# Designing a minibinder against a pyridoxamine 5'-phosphate oxidase family protein

A tryptophan on a loop is the most distinctive residue of this site on the target, a pyridoxamine 5'-phosphate oxidase family protein. The first and fourth helices of a 93-residue minibinder both reach it.

Target sequence: MTKYEKSLYILEELFARDYQFALATSNDNIPSVRFVDTFYDDCAFYIVTYAKSKKVKDIEKNPEISMCNKLYRFSGIARNIGHPLLEENHAIRQKLIEVFEPWYFAHNDENDENMCYVKIELKQGFFYKEDIGYKVDFEERKAEEFPFKVDIID

Starting binder sequence: MSKENKKLLEQMKKILDIAFYQELKKIGYSDKEIKKMSKKMKKELKEMMEESDFDKDDEESFIELYEKLREKFGSIEKQVLEEVFMRIIGYLF

Co-folded model of the target and the binder:
């Protein structure tokens, strides 16, 4: 197993669940930030959101985003992949319903045409587990491992 | 109250029920106590949204609603309220 393959395994263990990041977007050099609920799957994060929100309007103009929480850091290309009920979204929808239970249907109305998914295809990431830090370049499919200790209590 | 605000109110009520259950069940509240506490907050939320010129597209409206609502409740309910508003603001903005 390559360092890159191992890093993807660790990434899945950490974030293939309901997790939260501060999501930074921008438009005309004006940054904006808010917390979002995320789910990691296959080198991407997914967000269930409102198509008319500032975050979605921003990514339509500039898809470059960054996210952080604790010392975790990610950058990527965000895209509105459309309504949950689109045929191409059926597989990810099943995962999102399960991962975000019981919040998915409390927050969302799939009869609302303004409900959408945002997919963030990762470019770079930093994360850590059990005193090991991981720096990943998803575009080059390269990863670095190094000792990393965190003394901040979660 | 507008049709859009009524829809948001119903969504917020569902979210409050979930958040109260998850947070208070962990620390030993009974189902009956949890339902009563959630019901009280939902009533206050409805009254405040009906009495204001609330604008769901204006983040400042949410901040004002949050501040007024939290003043009527104790520390446990304030923690639930914080989580609810964080999730709603994150979805809408």
């Amino acid at each position: 197993m390559t360092k890159y393959e191992k890093s993807l395994y660790i990434l899945e263990e950490l974030f293939a669940r309901d997790y939260q990041f501060a999501l930074a977007t921008s438009n005309d050099n004006i940054p904006s930030v808010r917390f979002v609920d995320t789910f990691y799957d296959d080198c991407a994060f997914y967000i269930v959101t409102y198509a008319k929100s500032k975050k979605v309007k921003d990514i339509e103009k500039n898809p470059e985003i960054s996210m952080c929480n604790k010392l975790y850091r990610f950058s990527g290309i965000a895209r509105n992949i459309g309504h949950p009920l689109l045929e191409e979204n059926h597989a990810i929808r099943q995962k999102l319903i399960e991962v975000f239970e019981p919040w998915y249907f409390a927050h969302n109305d799939e009869n609302d045409e303004n409900m959408c998914y945002v997919k963030i295809e990762l470019k770079q990431g930093f994360f850590y587990k059990e005193d090991i830090g991981y720096k990943v370049d998803f575009e080059e499919r390269k990863a670095e491992e190094f000792p990393f200790k965190v003394d901040i209590i979660d | 109250m507008s049709k859009e605000n009524k829809k948001l109110l119903e969504q917020m009520k569902k979210i409050l029920d979930i958040a109260f259950y998850q947070e208070l069940k962990k620390i030993g509240y009974s189902d009956k106590e949890i339902k009563k506490m959630s019901k009280k907050m939902k009533k206050e939320l409805k009254e405040m949204m009906e009495e204001s010129d609330f604008d769901k597209d204006d983040e400042e409206s949410f901040i004002e609603l949050y501040e007024k609502l939290r003043e009527k409740f104790g520390s446990i309910e304030k923690q639930v309220l914080e989580e609810v508003f964080m999730r709603i603001i994150g979805y809408l903005f």

That tryptophan is target W103, and binder I15, I18, Q22 and R87 gather around it. The binder's C-terminal residues lie along target V48, T49, Y50, K54 and K55. All structures and binding effects here are computed rather than measured, so however reasonable they look, they remain predictions. Each round mutates the best design so far, called the parent.

Round 1. According to the structural model, A19G/K56W increases binding to the target. In a binder loop, K56 hydrogen-bonds to target Y50, whereas W56 rests against it. Position 19, in helix 1, only grazes target W103 before and after. Binder Y91 also gains a backbone hydrogen bond with target Y50, while binder I15 loses contact with target A106. Aromatic packing may explain the gain, though neither mutation is tested alone. Both are carried forward.

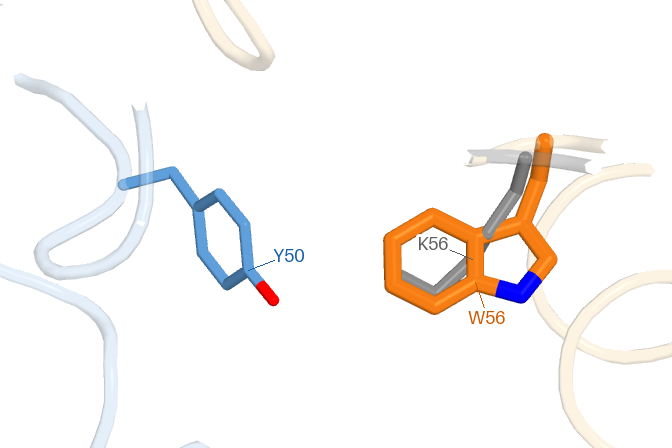
K56W beside target Y50, with the old side chain gray, the new one orange and the target residue blue. The close-ups each come from a single predicted structure, whose polar contacts are dashed; the text follows the consensus of the predictions, so the two can differ.

Round 2. Y21E is flagged as possibly neutral for predicted affinity. Neither tyrosine nor glutamate makes a lasting target contact from this helix 1 position, which probably explains why the added charge is tolerated. The parent stays.

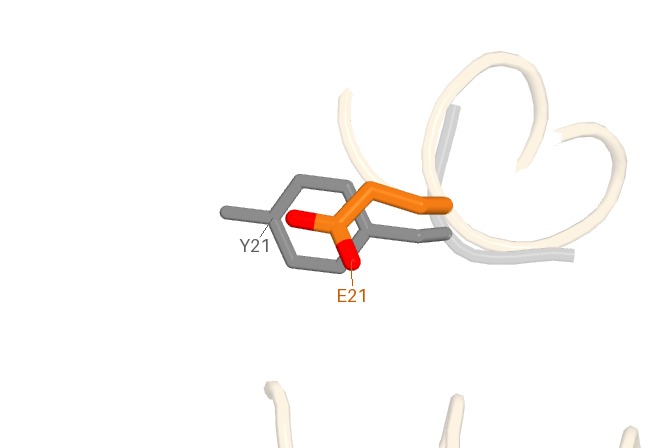
Y21E, with no target residue near enough to be drawn.

Round 3. For I18E/Y91E, predicted binding deteriorates sharply relative to the parent. Binder I18 lies against target P102 and W103, and binder Y91, in helix 4, against target V48, T49, Y50 and H107. The mutant cannot be placed reliably on the target. Burying charge at either spot is likely costly, and the pair is dropped.

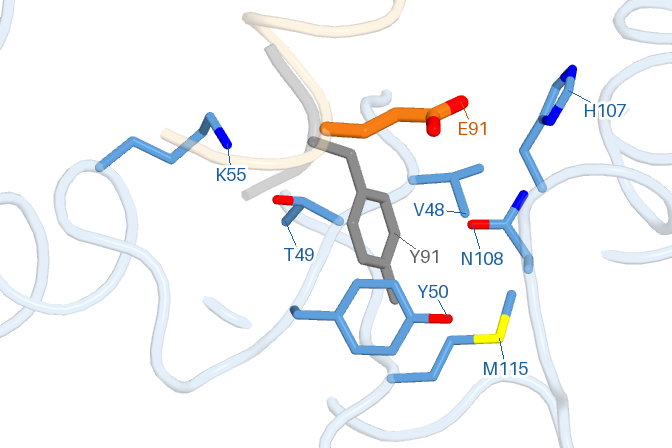
Y91E among target V48, T49, Y50, K55 and H107.

Round 4. In the presence of E83D/F93W, modelled binding appears diminished. Shortening binder E83 in helix 4 removes its faint contact with target W103. At the binder's terminus, W93 keeps the backbone hydrogen bond with target K55, loses the one with K54 and gains one to R34. The larger ring may unsettle the tail, but either mutation could be responsible. Neither is kept.

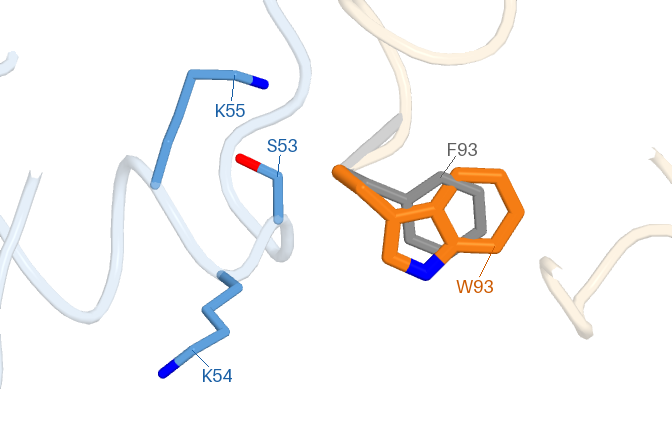
F93W beside target S53, K54 and K55.

Round 5. I88D/L92R appears detrimental to predicted binding. In helix 4, D88 still meets target H107 as isoleucine did, but R92 only skims target Y50 and S53, where leucine sat firmly against Y50. Charged groups seem poor substitutes for these hydrophobic ones, even with a new hydrogen bond from binder Q22 to target W103. The parent is retained.

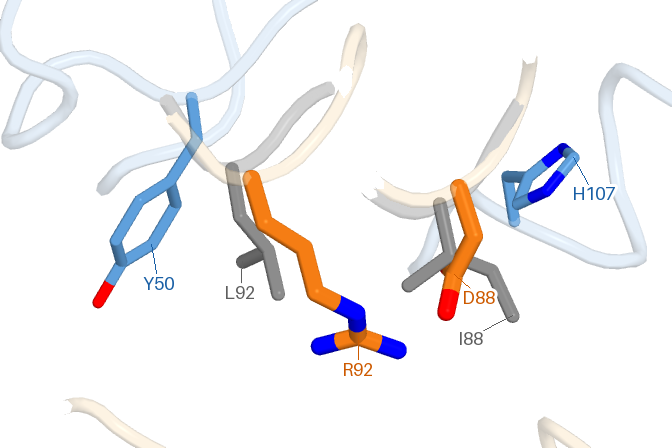
L92R and I88D with target Y50 and H107.

Round 6. According to the structural model, Y91F decreases binding. The ring keeps its packing partners, but removing the hydroxyl eliminates the side-chain hydrogen bond to the backbone of target T49. The backbone bond with target Y50 also disappears. This single mutation suggests that the pocket rewards a polar tip as well as an aromatic ring, so tyrosine stays.

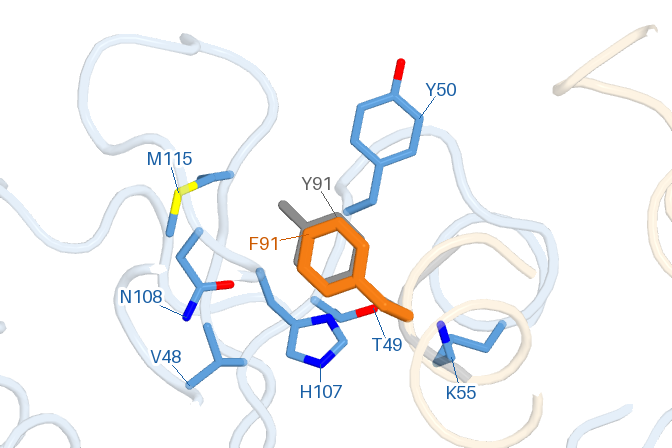
Y91F among target V48, T49, Y50, K55 and H107.

Round 7. G90D/Y91H is flagged for a possible large loss of predicted affinity. In the parent, the backbones of both helix 4 residues hydrogen-bond to target K55, while the mutant has no dependable binding geometry. Aspartate may crowd a space suited to glycine, and histidine probably cannot reach as far as the tyrosine hydroxyl. Both are discarded.

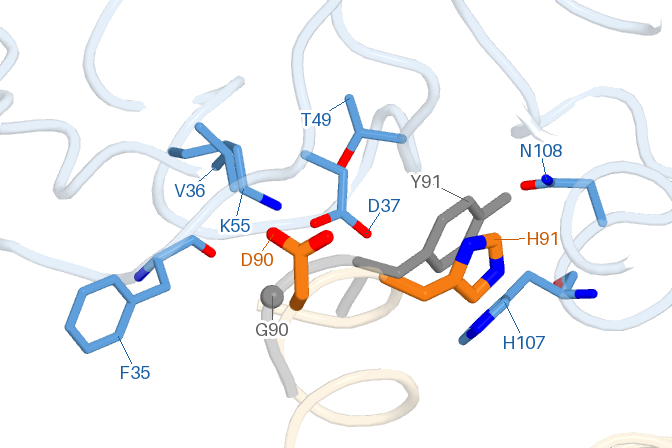
Y91H and G90D with target F35, V36, D37, T49, K55 and H107.

Round 8. For I15Y/G90Y, computed binding falls far below the parent's. Binder I15 nestles against target W103 and H107, but Y15 instead hydrogen-bonds to target Y50. Binder Y90 keeps glycine's backbone bond and presses against target V36, V48, T49 and K55. The binder shifts: its I18 leaves target P102 and W103, and its K7 loses a salt bridge to target D109. The added bulk seems to make new contacts at the expense of established ones, and the parent stands.

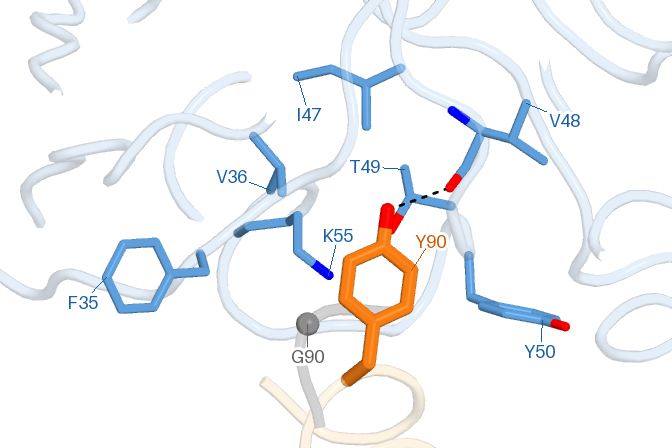
G90Y among target F35, V36, V48, T49 and K55.

Round 9. In the presence of E83W, modelled binding appears unaffected. Tryptophan, like glutamate, only brushes target W103, so the large ring apparently finds little to hold. Added packing by binder K7 and I15 brings no net benefit, and the mutation is not adopted.

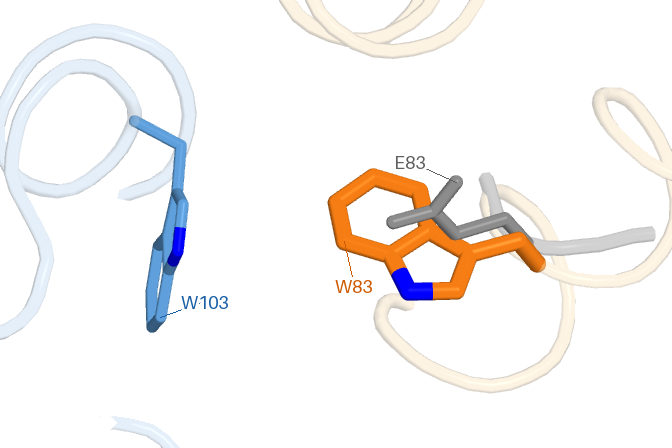
E83W near target W103.

Round 10. K14F/G90E appears strongly detrimental to predicted binding. In the parent, K14 in helix 1 leans on target A106, and the G90 backbone bonds to target K55. No trustworthy arrangement emerges for the mutant, which is set aside. Crowding at position 90 would fit rounds 7 and 8 too, and nearby target D37 may repel glutamate, although K14F could contribute.

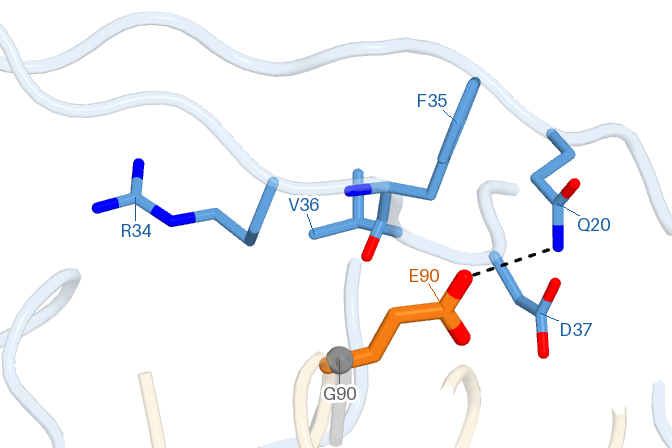
G90E with target Q20, R34, F35, V36 and D37.

Round 11. According to the structural model, E83K/L92A decreases binding. Binder position 83 loses its slight touch on target W103, and alanine at 92 makes only glancing contact with target Y50, S53 and K55. As in round 5, lost leucine packing against Y50 is a plausible cause, though neither round isolates it. The parent is unchanged.

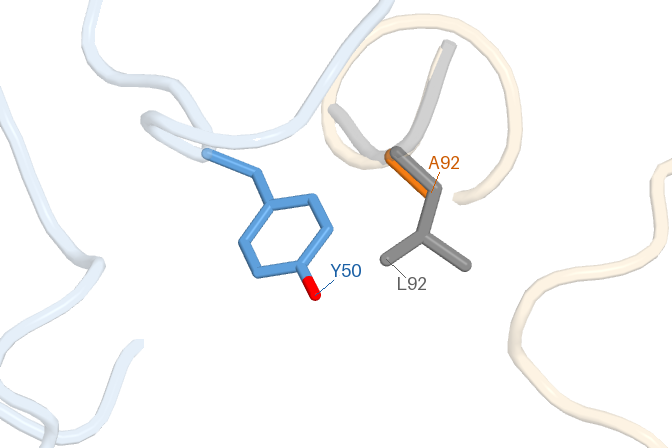
L92A beside target Y50.

Round 12. Q22L is flagged as possibly making no difference to predicted affinity. In helix 1, leucine keeps glutamine's contact with target W103 and adds P102. Binder E4 also gains a hydrogen bond to target Y50 and a salt bridge to target K52. The contacts do not explain why these additions bring no gain. Q22 remains.

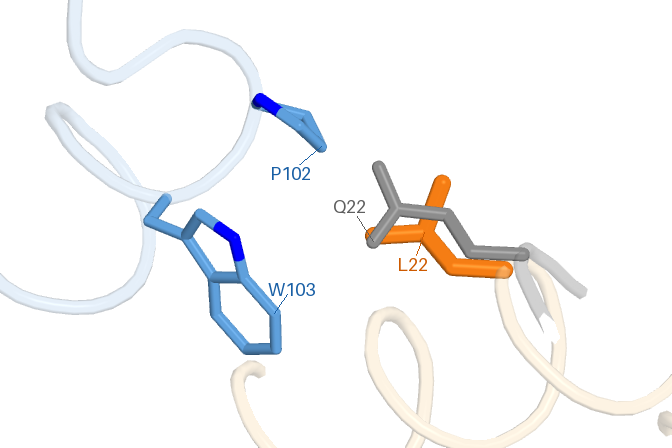
Q22L beside target P102 and W103.

Round 13. For K14E/F93H, predicted binding deteriorates greatly against the parent. Binder position 14 still rests on target A106, and position 93 keeps its backbone bonds with target K54 and K55, so the contacts leave the loss unexplained. Reversing a charge near the target loop bearing D109 and D112 is one possibility, and a less hydrophobic terminal ring is another. Neither mutation is kept.

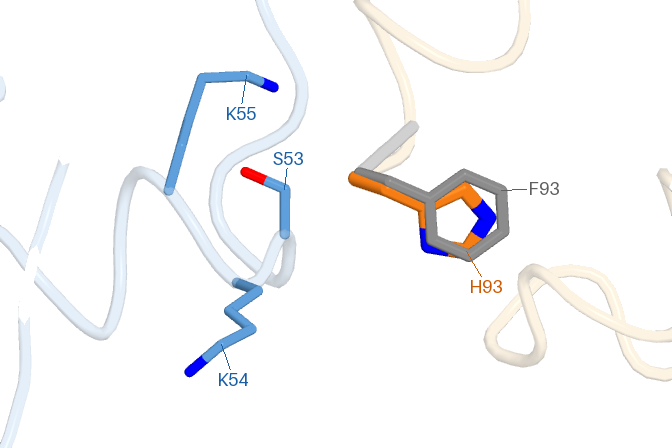
F93H beside target S53, K54 and K55.

Round 14. In the presence of I15N/R87L, modelled binding appears severely diminished. In the parent, R87 in helix 4 forms salt bridges with target D18 and D37 and lies against target W103, which binder I15 also covers. The mutant's placement is uncertain. Leucine cannot pair with acids and asparagine is a poor match for an aromatic surface, so both may hurt. The parent continues.

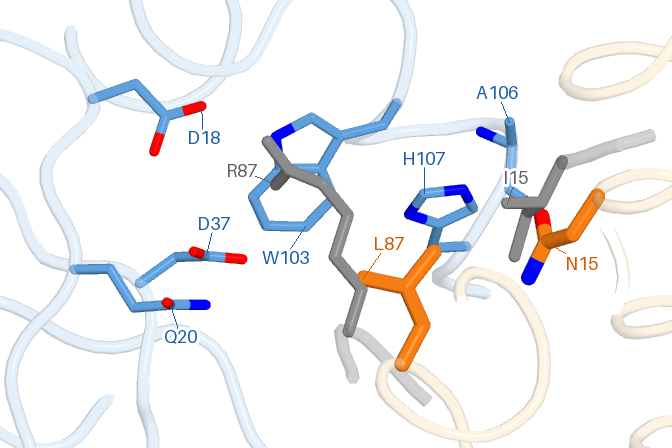
R87L and I15N with target D18, D37, W103, A106 and H107.

Round 15. I88S/Y91H appears detrimental to computed binding. Binder S88 retains little of isoleucine's contact with target H107. Binder H91 gains a hydrogen bond to target N108 but gives up packing with target V48 and Y50, along with the side-chain bond to T49. Binder L92 also loses its hold on Y50. The smaller residues probably underfill the site and are not kept. The milder loss than in round 7 hints that G90D adds harm there.

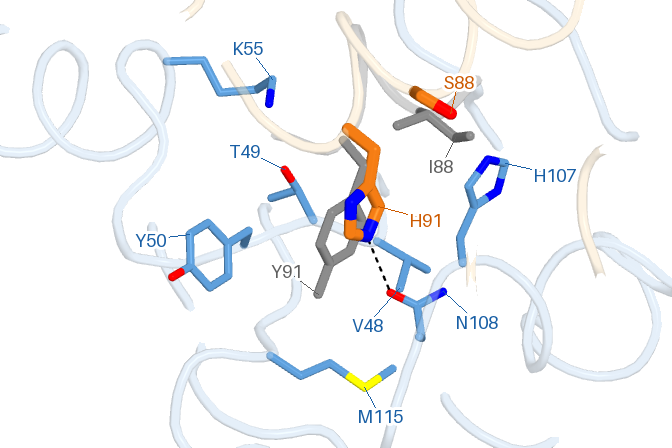
Y91H and I88S with target V48, T49, Y50, H107 and N108.

Round 16. According to the structural model, M86T increases binding. Both side chains sit against target F35 from helix 4, so the contacts offer no clear reason. The shorter threonine may give up less flexibility when it binds. M86T joins the parent.

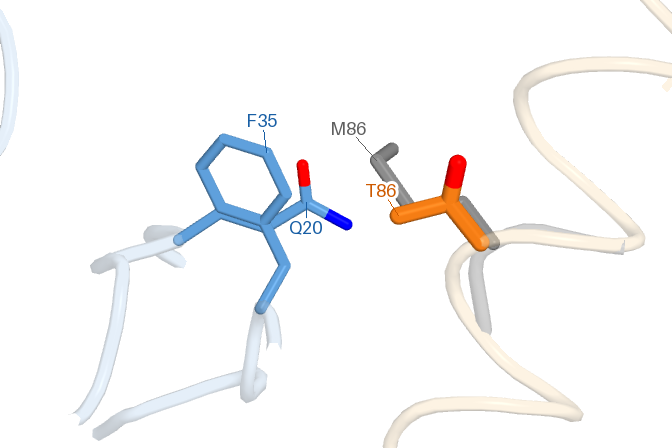
M86T beside target Q20 and F35.

Round 17. I15M is flagged for a possible gain in predicted affinity. Methionine preserves isoleucine's contacts with target W103 and H107 and also reaches A106. A flexible, unbranched hydrophobic chain plausibly follows this surface without the bulk of tyrosine or the polarity of asparagine. The mutation is carried forward.

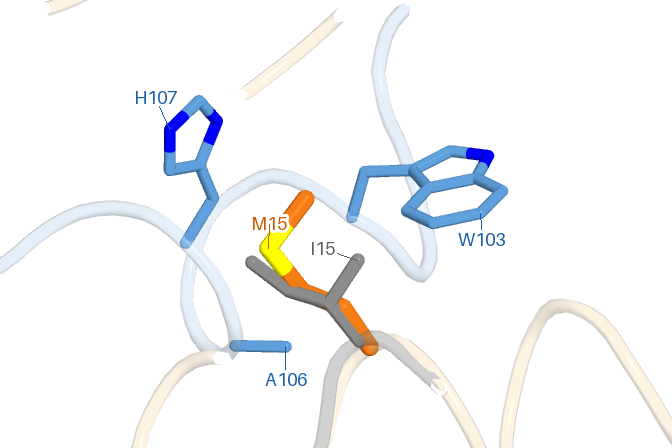
I15M with target W103, A106 and H107.

The best design carries I15M/A19G/K56W/M86T. It is predicted to bind far better than the starting design, and its interface is modelled with confidence.

Final binder sequence: MSKENKKLLEQMKKMLDIGFYQELKKIGYSDKEIKKMSKKMKKELKEMMEESDFDWDDEESFIELYEKLREKFGSIEKQVLEEVFTRIIGYLF

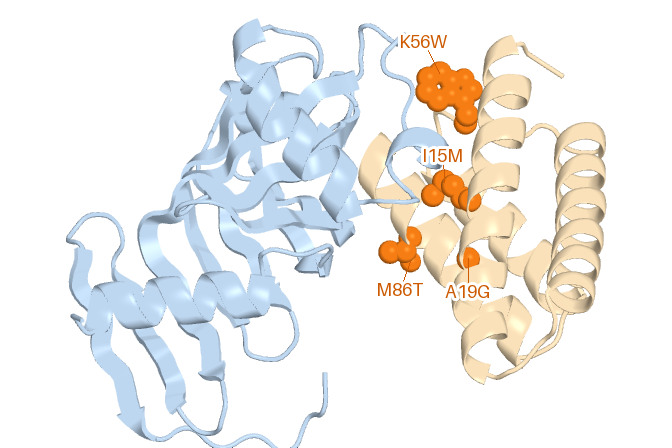
The final complex, with the target pale blue, the binder pale orange and side chains that differ from the start as orange spheres.

The predictions favor a binder that covers the target's W103 loop with hydrophobic side chains, methionine at 15 and isoleucine at 18, and pairs arginine at 87 with target D18 and D37. Around target T49 and Y50, they favor tyrosine at binder position 91, hydroxyl included, between glycine at 90 and leucine at 92, with tryptophan at 56 close by. Threonine at 86 suits target F35, and isoleucine at 88 suits target H107. The evidence is cleanest for positions 15, 86 and 91, where single mutations isolate the effect, while the other preferences rest on pairs.

The single mutations at binder positions 21, 22 and 83 make little predicted difference. The models argue against bulk or charge at 90, acids in the hydrophobic contacts, smaller side chains at 91 and 92, and replacing K14 or F93 without testing each alone.